# Reshaping a nanobody against a helix-turn-helix protein

The surface this nanobody covers is mostly helical: an arginine-rich stretch, the strands beside it, and a patch where another helix runs into a loop. It belongs to a helix-turn-helix type 11 domain-containing protein from Aliarcobacter cryaerophilus.

Target sequence: MEHDKLATRLSLIIYKLNQGERLTIESLAHEFGVSRRTIERDMARFSYFDIKKEGKEFFLDEIAVGKLNFDDIKNFAIFSGIKSLFPSLTNQFLK

Starting nanobody: QVQLVQSGGGLVQAGGSLRLSCAASVRLLLLLAMGWYRQAPGKQRELVADIMPYGITNYADSGKGRFTISRDNAKNTVYLQMNRLKPEDTAVYYCHAEPADIAGPGAWGQGTQVTVSS

Modelled complex:
């Protein structure tokens, strides 16, 4: 299902942000082989986490890096309508 | 359900300006893209412009350089400033919102007529 691909992509992006990476729409579109519009929608969803943007770069506030927990991911999955993929999201995030 | 209430529009001479407004019944945080489509008689509805969080905008070529989309989070409202209007801009303009919840339906405003006379 396309929802599995969405959940996997969002999980990897969240993981990168929680590791302190600074990401761009261009780099993510290239990495995942999807359109810029697709990544724009992904990053729009992450406004849920109050991801910061500076120029072209998106990043998690330094005080929050490494502190997204199980409940944060669960609530995001509910917000995004992908709670049925929740085990996959948490497995990737917790690795 | 997200409700979208449009205002603005009307009759204007070519070269004139109009500002369209669209207020959402929910906080804009709950939405992804919000913006306008338009439909002229006998044509399919087409995107005009939309805006997402972080100031990410998308403009159709037909209005690029003449139209500016913006959002005001405090008022849960998105604006389309239309300058240097041409008769070919005549259409019914519909506000549209895409929800962040993948299972949620999109929402459409009621439509407003924009008529540009030569």
């Amino acid at each position: 299902m396309e929802h599995d691909k969405l959940a996997t992509r969002l999980s990897l992006i969240i993981y990168k942000l929680n590791q302190g990476e600074r990401l761009t729409i261009e780099s993510l579109a290239h990495e995942f082989g999807v359109s810029r519009r697709t990544i724009e929608r992904d990053m729009a969803r992450f406004s849920y986490f109050d991801i910061k943007k500076e120029g072209k770069e998106f990043f998690l506030d330094e005080i929050a890096v490494g502190k997204l927990n199980f409940d944060d991911i669960k609530n995001f999955a509910i917000f995004s309508g992908i709670k049925s993929l929740f085990p996959s999201l948490t497995n990737q995030f917790l690795k | 359900q997200v409700q979208l209430v449009q205002s603005g529009g009307g009759l204007v001479q070519a070269g004139g300006s109009l500002r369209l407004s669209c207020a959402a019944s929910v906080r804009l945080l709950l939405l992804l893209a919000m913006g306008w489509y338009r439909q002229a008689p006998g044509k399919q509805r087409e995107l005009v412009a939309d805006i997402m969080p972080y100031g990410i905008t998308n403009y159709a070529d037909s209005g690029k350089g003449r139209f500016t989309i913006s959002r005001d989070n405090a008022k849960n409202t998105v604006y389309l400033q239309m300058n240097r209007l041409k008769p070919e801009d005549t259409a019914v303009y519909y506000c549209h919102a895409e929800p962040a919840d993948i299972a949620g339906p999109g929402a459409w405003g009621q439509g407003t007529q924009v008529t540009v006379s030569s």

Every structure and every change in binding described here is computed, not measured. A script chooses the swaps, and each variant is built from and compared with the parent, the best design so far. Swaps are always in the binder, whose binding loops are CDR1, CDR2 and CDR3. Numbering runs sequentially along each chain and follows no antibody scheme.

## 1. Binder positions 58 and 101

The first variant has histidine in place of Asn58 in CDR2 and asparagine in place of Asp101 in CDR3. Asn58 only grazes target Arg37, while Asp101 brushes target Phe79, Ser80 and Gly81. The pair is expected to raise affinity, and this variant becomes the parent.

His58 remains peripheral, but Asn101 hydrogen-bonds to the target backbone at Ile78 and Phe79 and rests against Ser80. An amide can donate hydrogen bonds to backbone carbonyls, as a carboxylate cannot. That may explain the gain, though neither swap is tested alone.

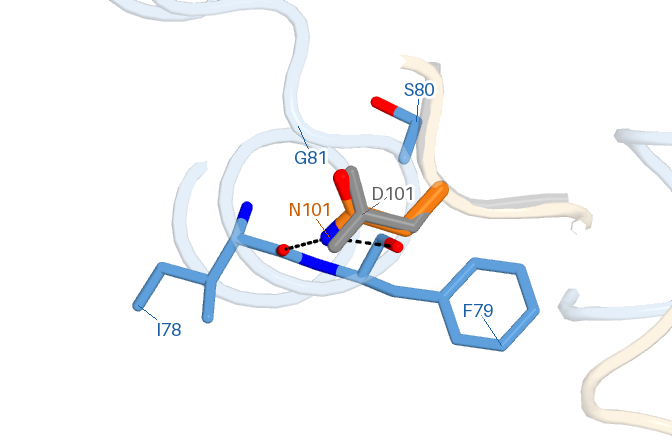
Asparagine (orange) in place of binder Asp101 (gray), with target Ile78, Phe79, Ser80 and Gly81 in blue. Each close-up shows one of several predicted models, with close polar atoms joined by dashes; the text goes by what most predictions agree on, which may be fewer bonds.

## 2. Binder position 32

Leu32, in CDR1, lies against target Arg41, Ala44 and Arg45. Consider tyrosine in place of Leu32, which is predicted to worsen binding greatly. No reliable pose emerges. The ring may be too bulky to sit so close to the target helix.

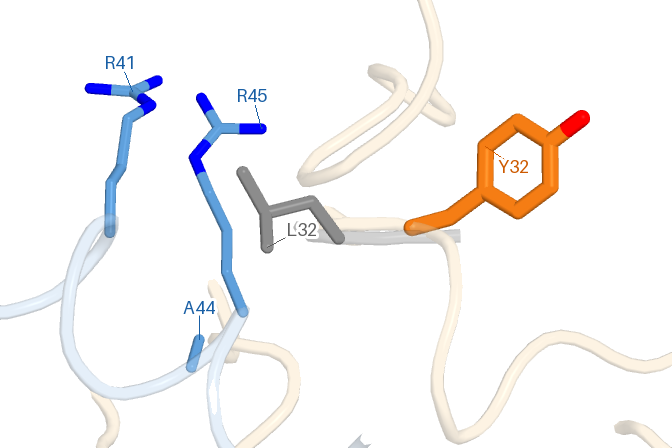
Tyrosine in place of Leu32, overlaid on the parent's pose beside target Arg41, Ala44 and Arg45.

## 3. Binder positions 32, 50, 53 and 56

This variant puts valine in place of Leu32 and, in CDR2, asparagine in place of Asp50, phenylalanine in place of Pro53 and methionine in place of Ile56. All face the arginine-rich helix, where Asp50 forms a salt bridge with target Arg37, Pro53 meets Ala44 and Ser47, and Ile56 meets Glu40.

It behaves in the model as a severely compromised binder, with no dependable placement. Lost charge pairing and altered packing are both plausible causes.

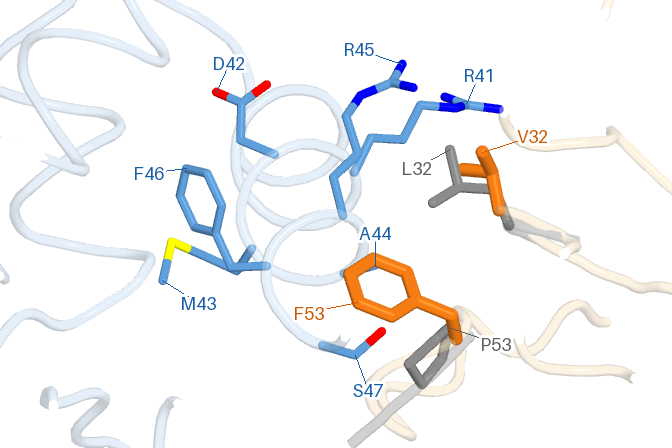
Valine in place of Leu32 and phenylalanine in place of Pro53, overlaid on the parent's pose along target Arg41 to Ser47.

## 4. Binder positions 32 and 101

Tyrosine in place of Leu32 comes with leucine in place of Asn101, changing both the helix contact and the hydrogen-bond donor near target Ile78 and Phe79. This variant is predicted to bind far worse. Its pose is uncertain, and because Tyr32 alone has the same effect, we learn little about Leu101.

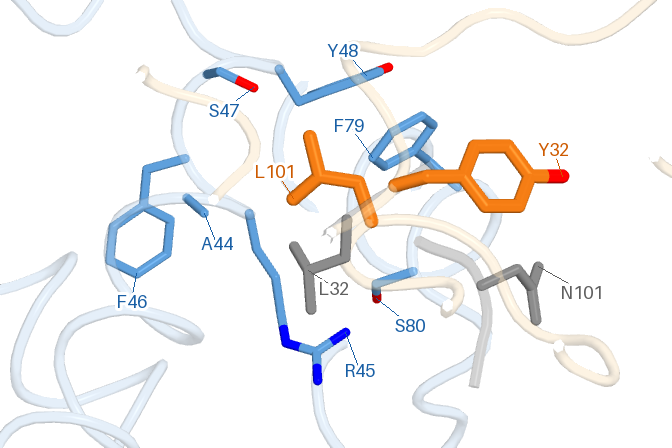
Leucine in place of Asn101 and tyrosine in place of Leu32, overlaid on the parent's pose near target Ala44, Arg45, Phe79 and Ser80.

## 5. Binder positions 29 and 101

Here aspartate in place of Leu29, a CDR1 residue that skims target Phe79, joins valine in place of the hydrogen-bonding Asn101. The variant is a weaker predicted binder than the parent.

Asp29 stays marginal, and Val101 only brushes target Phe79, Ser80 and Gly81. Binder Ile102 shifts from target His3 and Gly81 to Leu6 and Arg45. Valine's side chain cannot hydrogen-bond, which probably contributes to the loss.

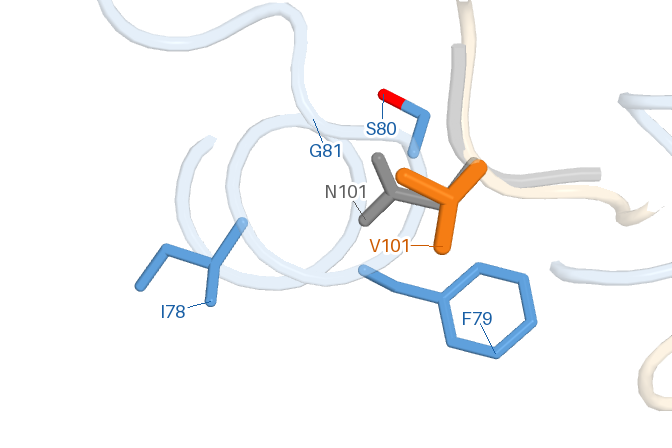
Valine in place of Asn101, beside target Ile78, Phe79, Ser80 and Gly81.

## 6. Binder position 50

Serine in place of Asp50 changes the salt-bridge partner of target Arg37. Taken on its own, this swap appears to disfavor binding strongly in the model. Ser50 hardly reaches the arginine, and binder Asn101 loses its hydrogen bond to target Phe79. A short, neutral side chain seems a poor substitute for the carboxylate.

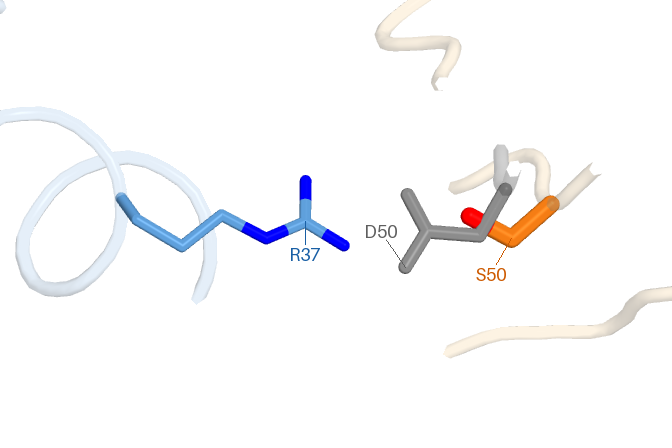
Serine in place of Asp50, with target Arg37.

## 7. Binder positions 53 and 101

The next variant has glutamine in place of Pro53, which contacts target Ala44 and Ser47, and isoleucine in place of Asn101, which bonds to the target backbone. These swaps are expected to lower affinity.

Gln53 keeps proline's partners, but Ile101, like valine, makes only glancing contact, and binder Ile102 shifts again. The recurring pattern suggests that the amide at 101 matters, although losing proline's rigidity could also hurt.

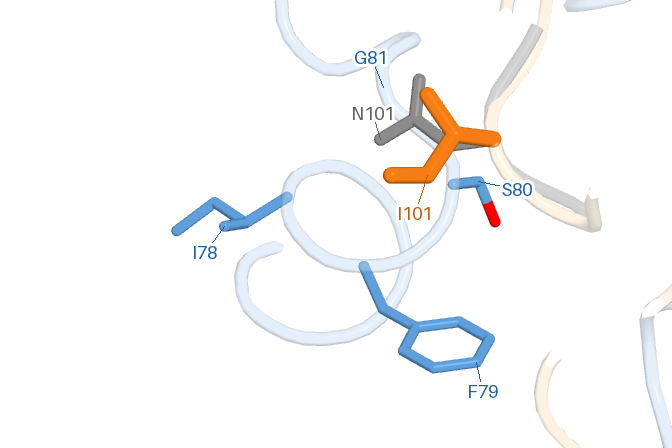
Isoleucine in place of Asn101, beside target Ile78, Phe79, Ser80 and Gly81.

## 8. Binder position 54

Tyr54, in CDR2, nestles between the target's helix (Met43, Ala44, Ser47) and strands (Ile51, Lys53, Phe58), hydrogen-bonding to the backbone of Ser47 and Ile51. Consider arginine in place of Tyr54, which is predicted to weaken binding sharply. The model finds no trustworthy pose. A flexible, positive side chain probably suits this largely nonpolar pocket, with its neighboring lysine, much less than a ring does.

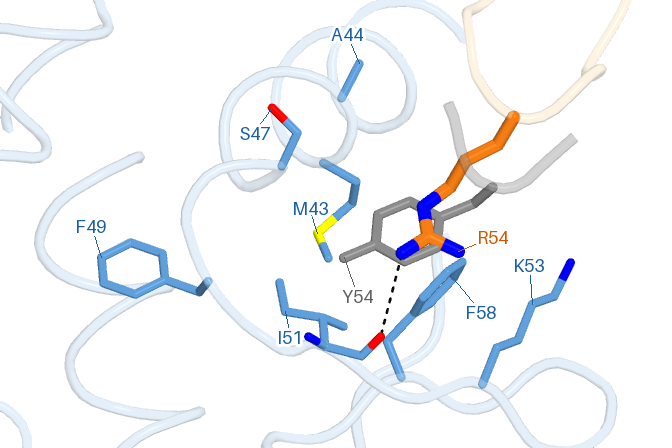
Arginine in place of Tyr54, among target Met43, Ser47, Ile51, Lys53 and Phe58.

## 9. Binder positions 29, 50, 53 and 54

This variant carries arginine in place of Leu29, alanine in place of Asp50, arginine in place of Pro53 and histidine in place of Tyr54. The old residues supply a light touch on target Phe79, the Arg37 salt bridge, helix packing and the pocket ring, respectively.

It behaves computationally as a badly compromised binder and cannot be placed with confidence. Removing an acid and adding arginines against an arginine-rich surface is likely unfavorable, but no single swap can be blamed.

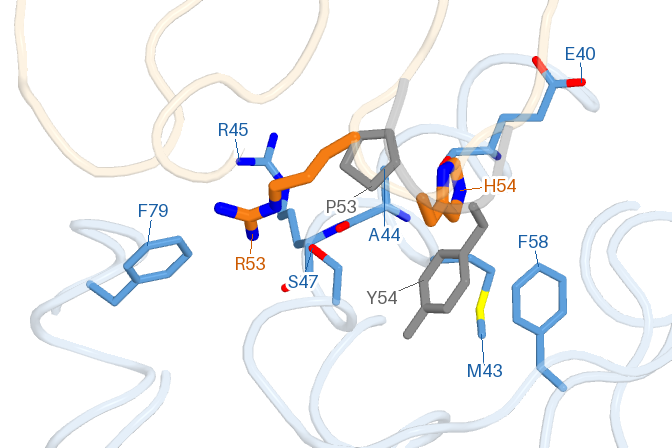
Histidine in place of Tyr54 and arginine in place of Pro53, overlaid on the parent's pose near target Met43, Ala44, Ser47 and Phe58.

## 10. Binder positions 53, 54, 56 and 100

Now we have tryptophan in place of Pro53, phenylalanine in place of Tyr54, lysine in place of Ile56 and glutamate in place of Ala100. The CDR2 residues line the target helix and pocket, while Ala100, in CDR3, touches target Phe79 and hydrogen-bonds through its backbone to Arg45.

The variant is predicted to bind much worse, and its pose is unresolved. Tryptophan might crowd target Ala44, but the individual effects cannot be separated.

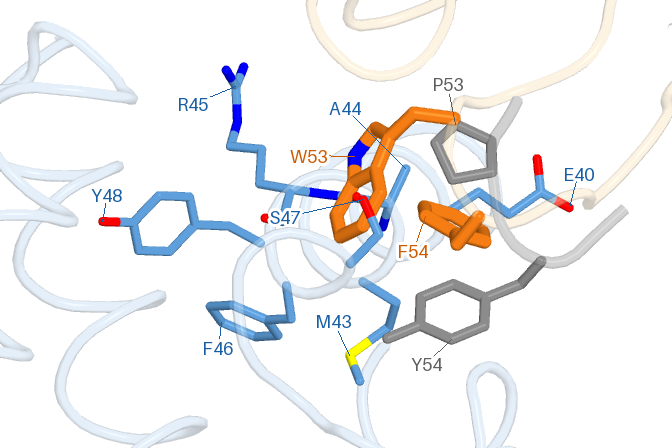
Phenylalanine in place of Tyr54 and tryptophan in place of Pro53, overlaid on the parent's pose near target Met43, Ala44 and Ser47.

## 11. Binder position 50

With phenylalanine in place of Asp50, the partner of target Arg37, the variant is a weaker modelled binder than the parent. Phe50 makes no lasting target contact. As with serine, the missing salt bridge is the likely cause, though the contacts do not explain why phenylalanine costs less.

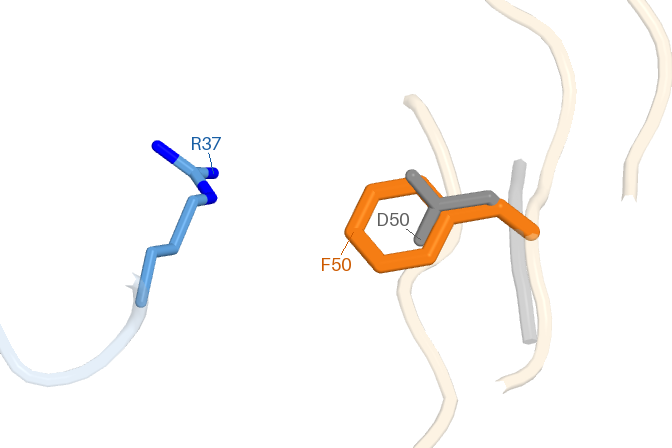
Phenylalanine in place of Asp50, with target Arg37.

## 12. Binder positions 32 and 56

Phenylalanine in place of Leu32, which lies against target Arg41, Ala44 and Arg45, accompanies proline in place of Ile56, which touches target Glu40. Taken together, they appear in the model to disfavor binding heavily, leaving no credible pose. The ring may crowd the helix, and proline may distort CDR2.

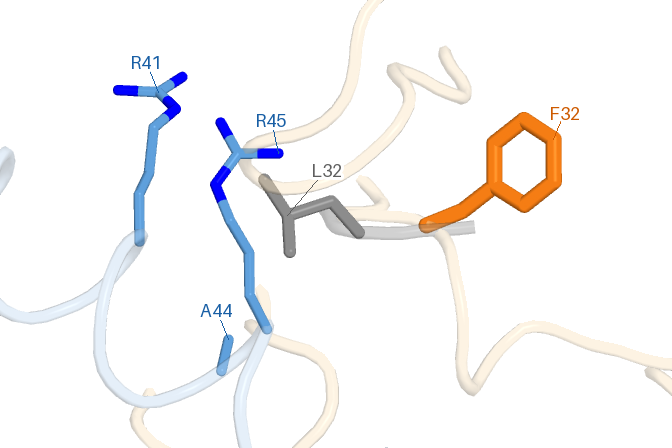
Phenylalanine in place of Leu32, overlaid on the parent's pose beside target Arg41, Ala44 and Arg45.

## 13. Binder positions 32 and 98

This variant combines glutamine in place of the helix-facing Leu32 with alanine in place of Glu98, a CDR3 residue salt-bridged to target Arg41. The pair is expected to lower affinity greatly, and no reliable complex results. Glutamine is close to leucine in size, so bulk is an unlikely cause. Added polarity, the lost charge pair or both could be responsible.

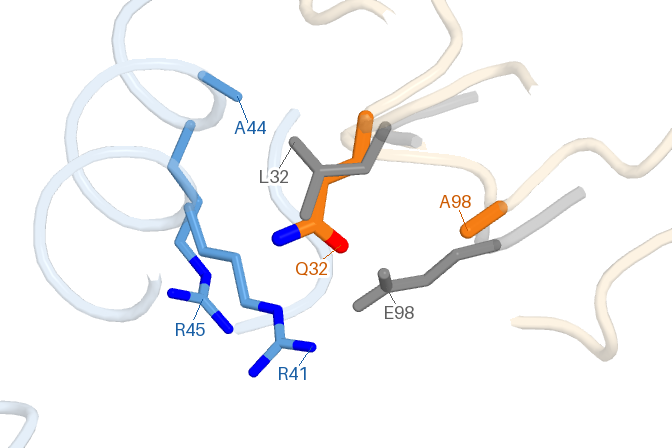
Glutamine in place of Leu32 and alanine in place of Glu98, near target Arg41, Ala44 and Arg45.

## 14. Binder position 55

Gly55, in CDR2, has no persistent contact with the target. Consider aspartate in place of Gly55, which is predicted to improve binding and gives us a new parent. Asp55 makes no persistent contact either, so contacts do not explain the gain. Long-range attraction to the target's basic residues, or a steadier loop, is only a possibility.

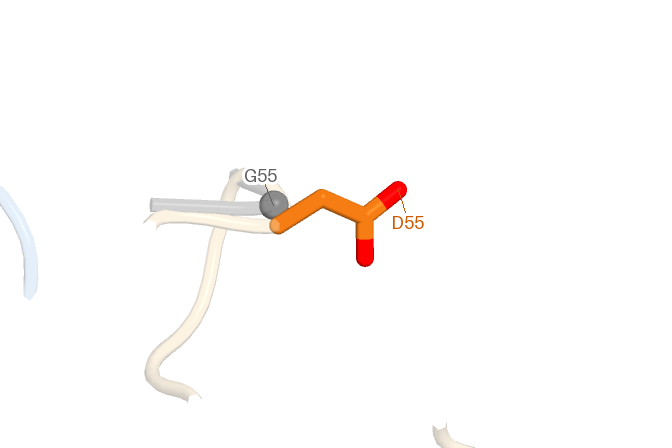
Aspartate in place of Gly55, with no target residue near enough to draw.

## 15. Binder positions 29, 54, 100 and 103

The swaps are serine in place of Leu29, phenylalanine in place of Tyr54, methionine in place of Ala100 and asparagine in place of Ala103. In the parent, Leu29 skims target Phe79, Tyr54 fills the pocket and bonds to Ile51, Ala100 meets Arg45 and Phe79, and Ala103, in CDR3, has no regular partner. The variant behaves in the model as an improved binder and becomes the parent.

Ser29 remains peripheral. Phe54 gives up the hydrogen bond but stays in the pocket, trading target Ala44 for Phe46. Met100 lies against target Arg45 and Phe79 without alanine's backbone bond, and Asn103 hydrogen-bonds to the backbone of target Gly81. The credit cannot be divided, but the hydroxyl at 54 seems dispensable here, which suggests that variant 10 suffers from its other swaps.

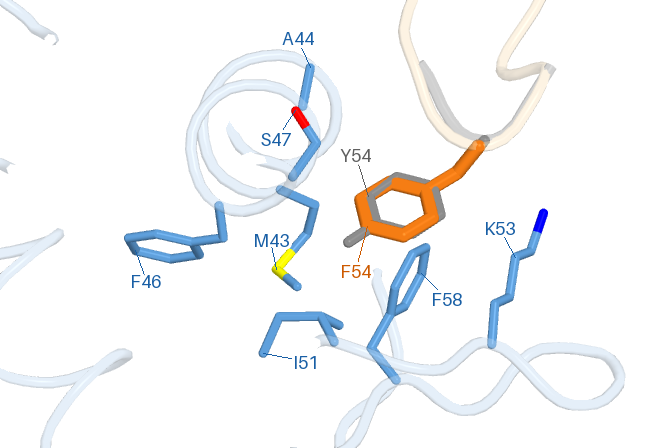
Phenylalanine in place of Tyr54, among target Met43, Phe46, Ser47, Ile51, Lys53 and Phe58.

## 16. Binder position 32

Leu32 now rests on target Ala44 and Arg45. With tryptophan in place of Leu32, the variant is predicted to bind far worse. No convincing pose is found, as with tyrosine, reinforcing the inference that there is little room for a ring.

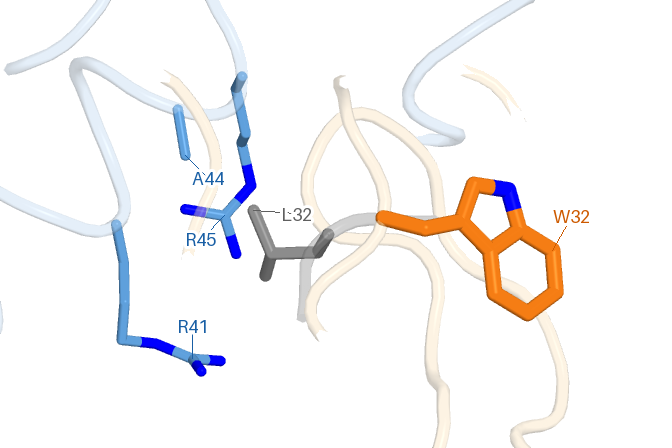
Tryptophan in place of Leu32, overlaid on the parent's pose beside target Arg41, Ala44 and Arg45.

## 17. Binder positions 52 and 100

Here tryptophan in place of Met52, a CDR2 residue spanning target Glu40, Arg41 and Ala44, joins leucine in place of Met100, which contacts target Arg45 and Phe79. This variant is a much weaker predicted binder than the parent.

Leu100 keeps methionine's partners, while Trp52 loses target Glu40. Binder His58 gains contacts with target Arg37 and Glu40, but Phe54 loses target Met43 and Asn101 its bond to Ile78. The bulky ring may nudge the binder out of register, though leucine could contribute.

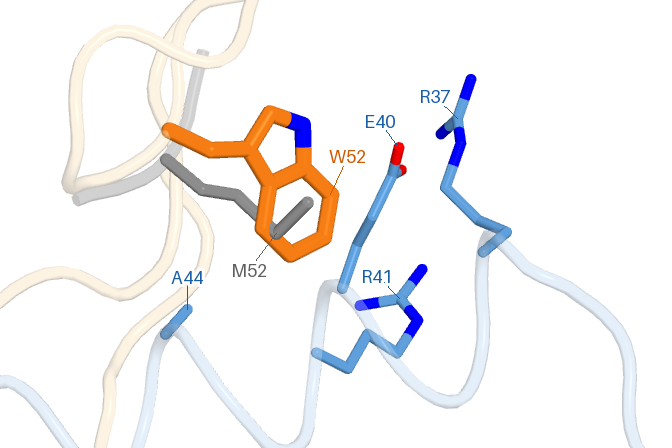
Tryptophan in place of Met52, beside target Arg37, Glu40, Arg41 and Ala44.

## 18. Binder positions 53, 54, 102 and 103

This variant has isoleucine in place of Pro53, aspartate in place of Phe54, valine in place of Ile102 and lysine in place of Asn103. Pro53 and Phe54 cover the target helix and pocket. Ile102 contacts target His3, Gly81 and Ile82 and pairs backbone to backbone with Ser80, while Asn103 bonds to Gly81. Together, the swaps appear to disfavor predicted binding strongly.

Ile53 and Asp54 each touch only target Ala44. Val102 preserves the backbone pairing, but Lys103 merely grazes target Gly81 and Ser84. Emptying the pocket is probably a major cost, though it is not isolated.

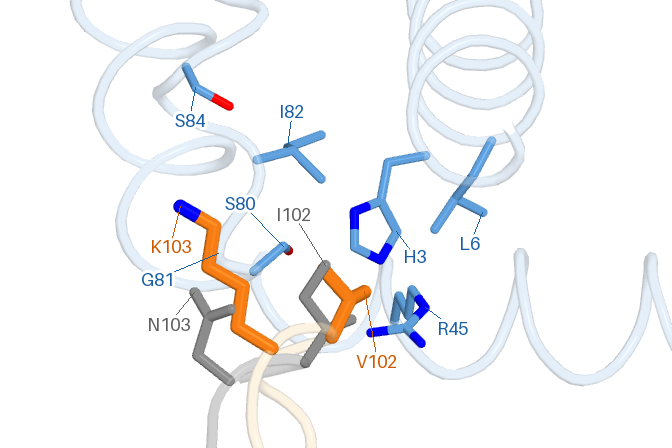
Valine in place of Ile102 and lysine in place of Asn103, near target His3, Leu6, Ser80, Gly81 and Ser84.

## What this target wants from a binder

The best design is variant 15, which carries Ser29, Phe54, Asp55, His58, Met100, Asn101 and Asn103. It is predicted to bind far better than the starting nanobody, with a confidently modelled interface.

Final nanobody: QVQLVQSGGGLVQAGGSLRLSCAASVRLSLLLAMGWYRQAPGKQRELVADIMPFDITHYADSGKGRFTISRDNAKNTVYLQMNRLKPEDTAVYYCHAEPMNINGPGAWGQGTQVTVSS

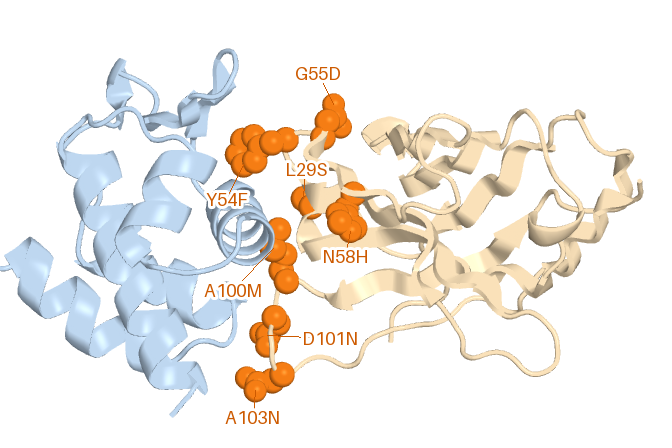
The final complex, with the target pale blue, the binder pale orange and side chains that differ from the start as orange spheres.

Along the target's arginine-rich helix, the predictions favor acidic partners and modest nonpolar side chains. Binder Asp50 pairs with target Arg37 and, on less direct evidence, Glu98 is worth keeping for Arg41. Binder Leu32, Met52, Pro53 and Ile56 cover the helix around target Glu40 and Ala44. At binder position 54, a tyrosine or phenylalanine ring suits the pocket between helix and strands. Aspartate is favored at 55, for reasons unknown.

Around target Ile78 to Gly81, the predictions favor hydrogen bonds to the backbone, supplied by the amides of binder Asn101 and Asn103 and the main chain of Ile102, with Met100 lying against target Phe79. These preferences come from combined swaps and are less certain.

The clearest things to avoid, by these predictions, are large rings at binder position 32, loss of the acid at 50 and arginine at 54. More tentatively, they also disfavor bulky rings at 52 or 53, aspartate at 54 and nonpolar side chains at 101.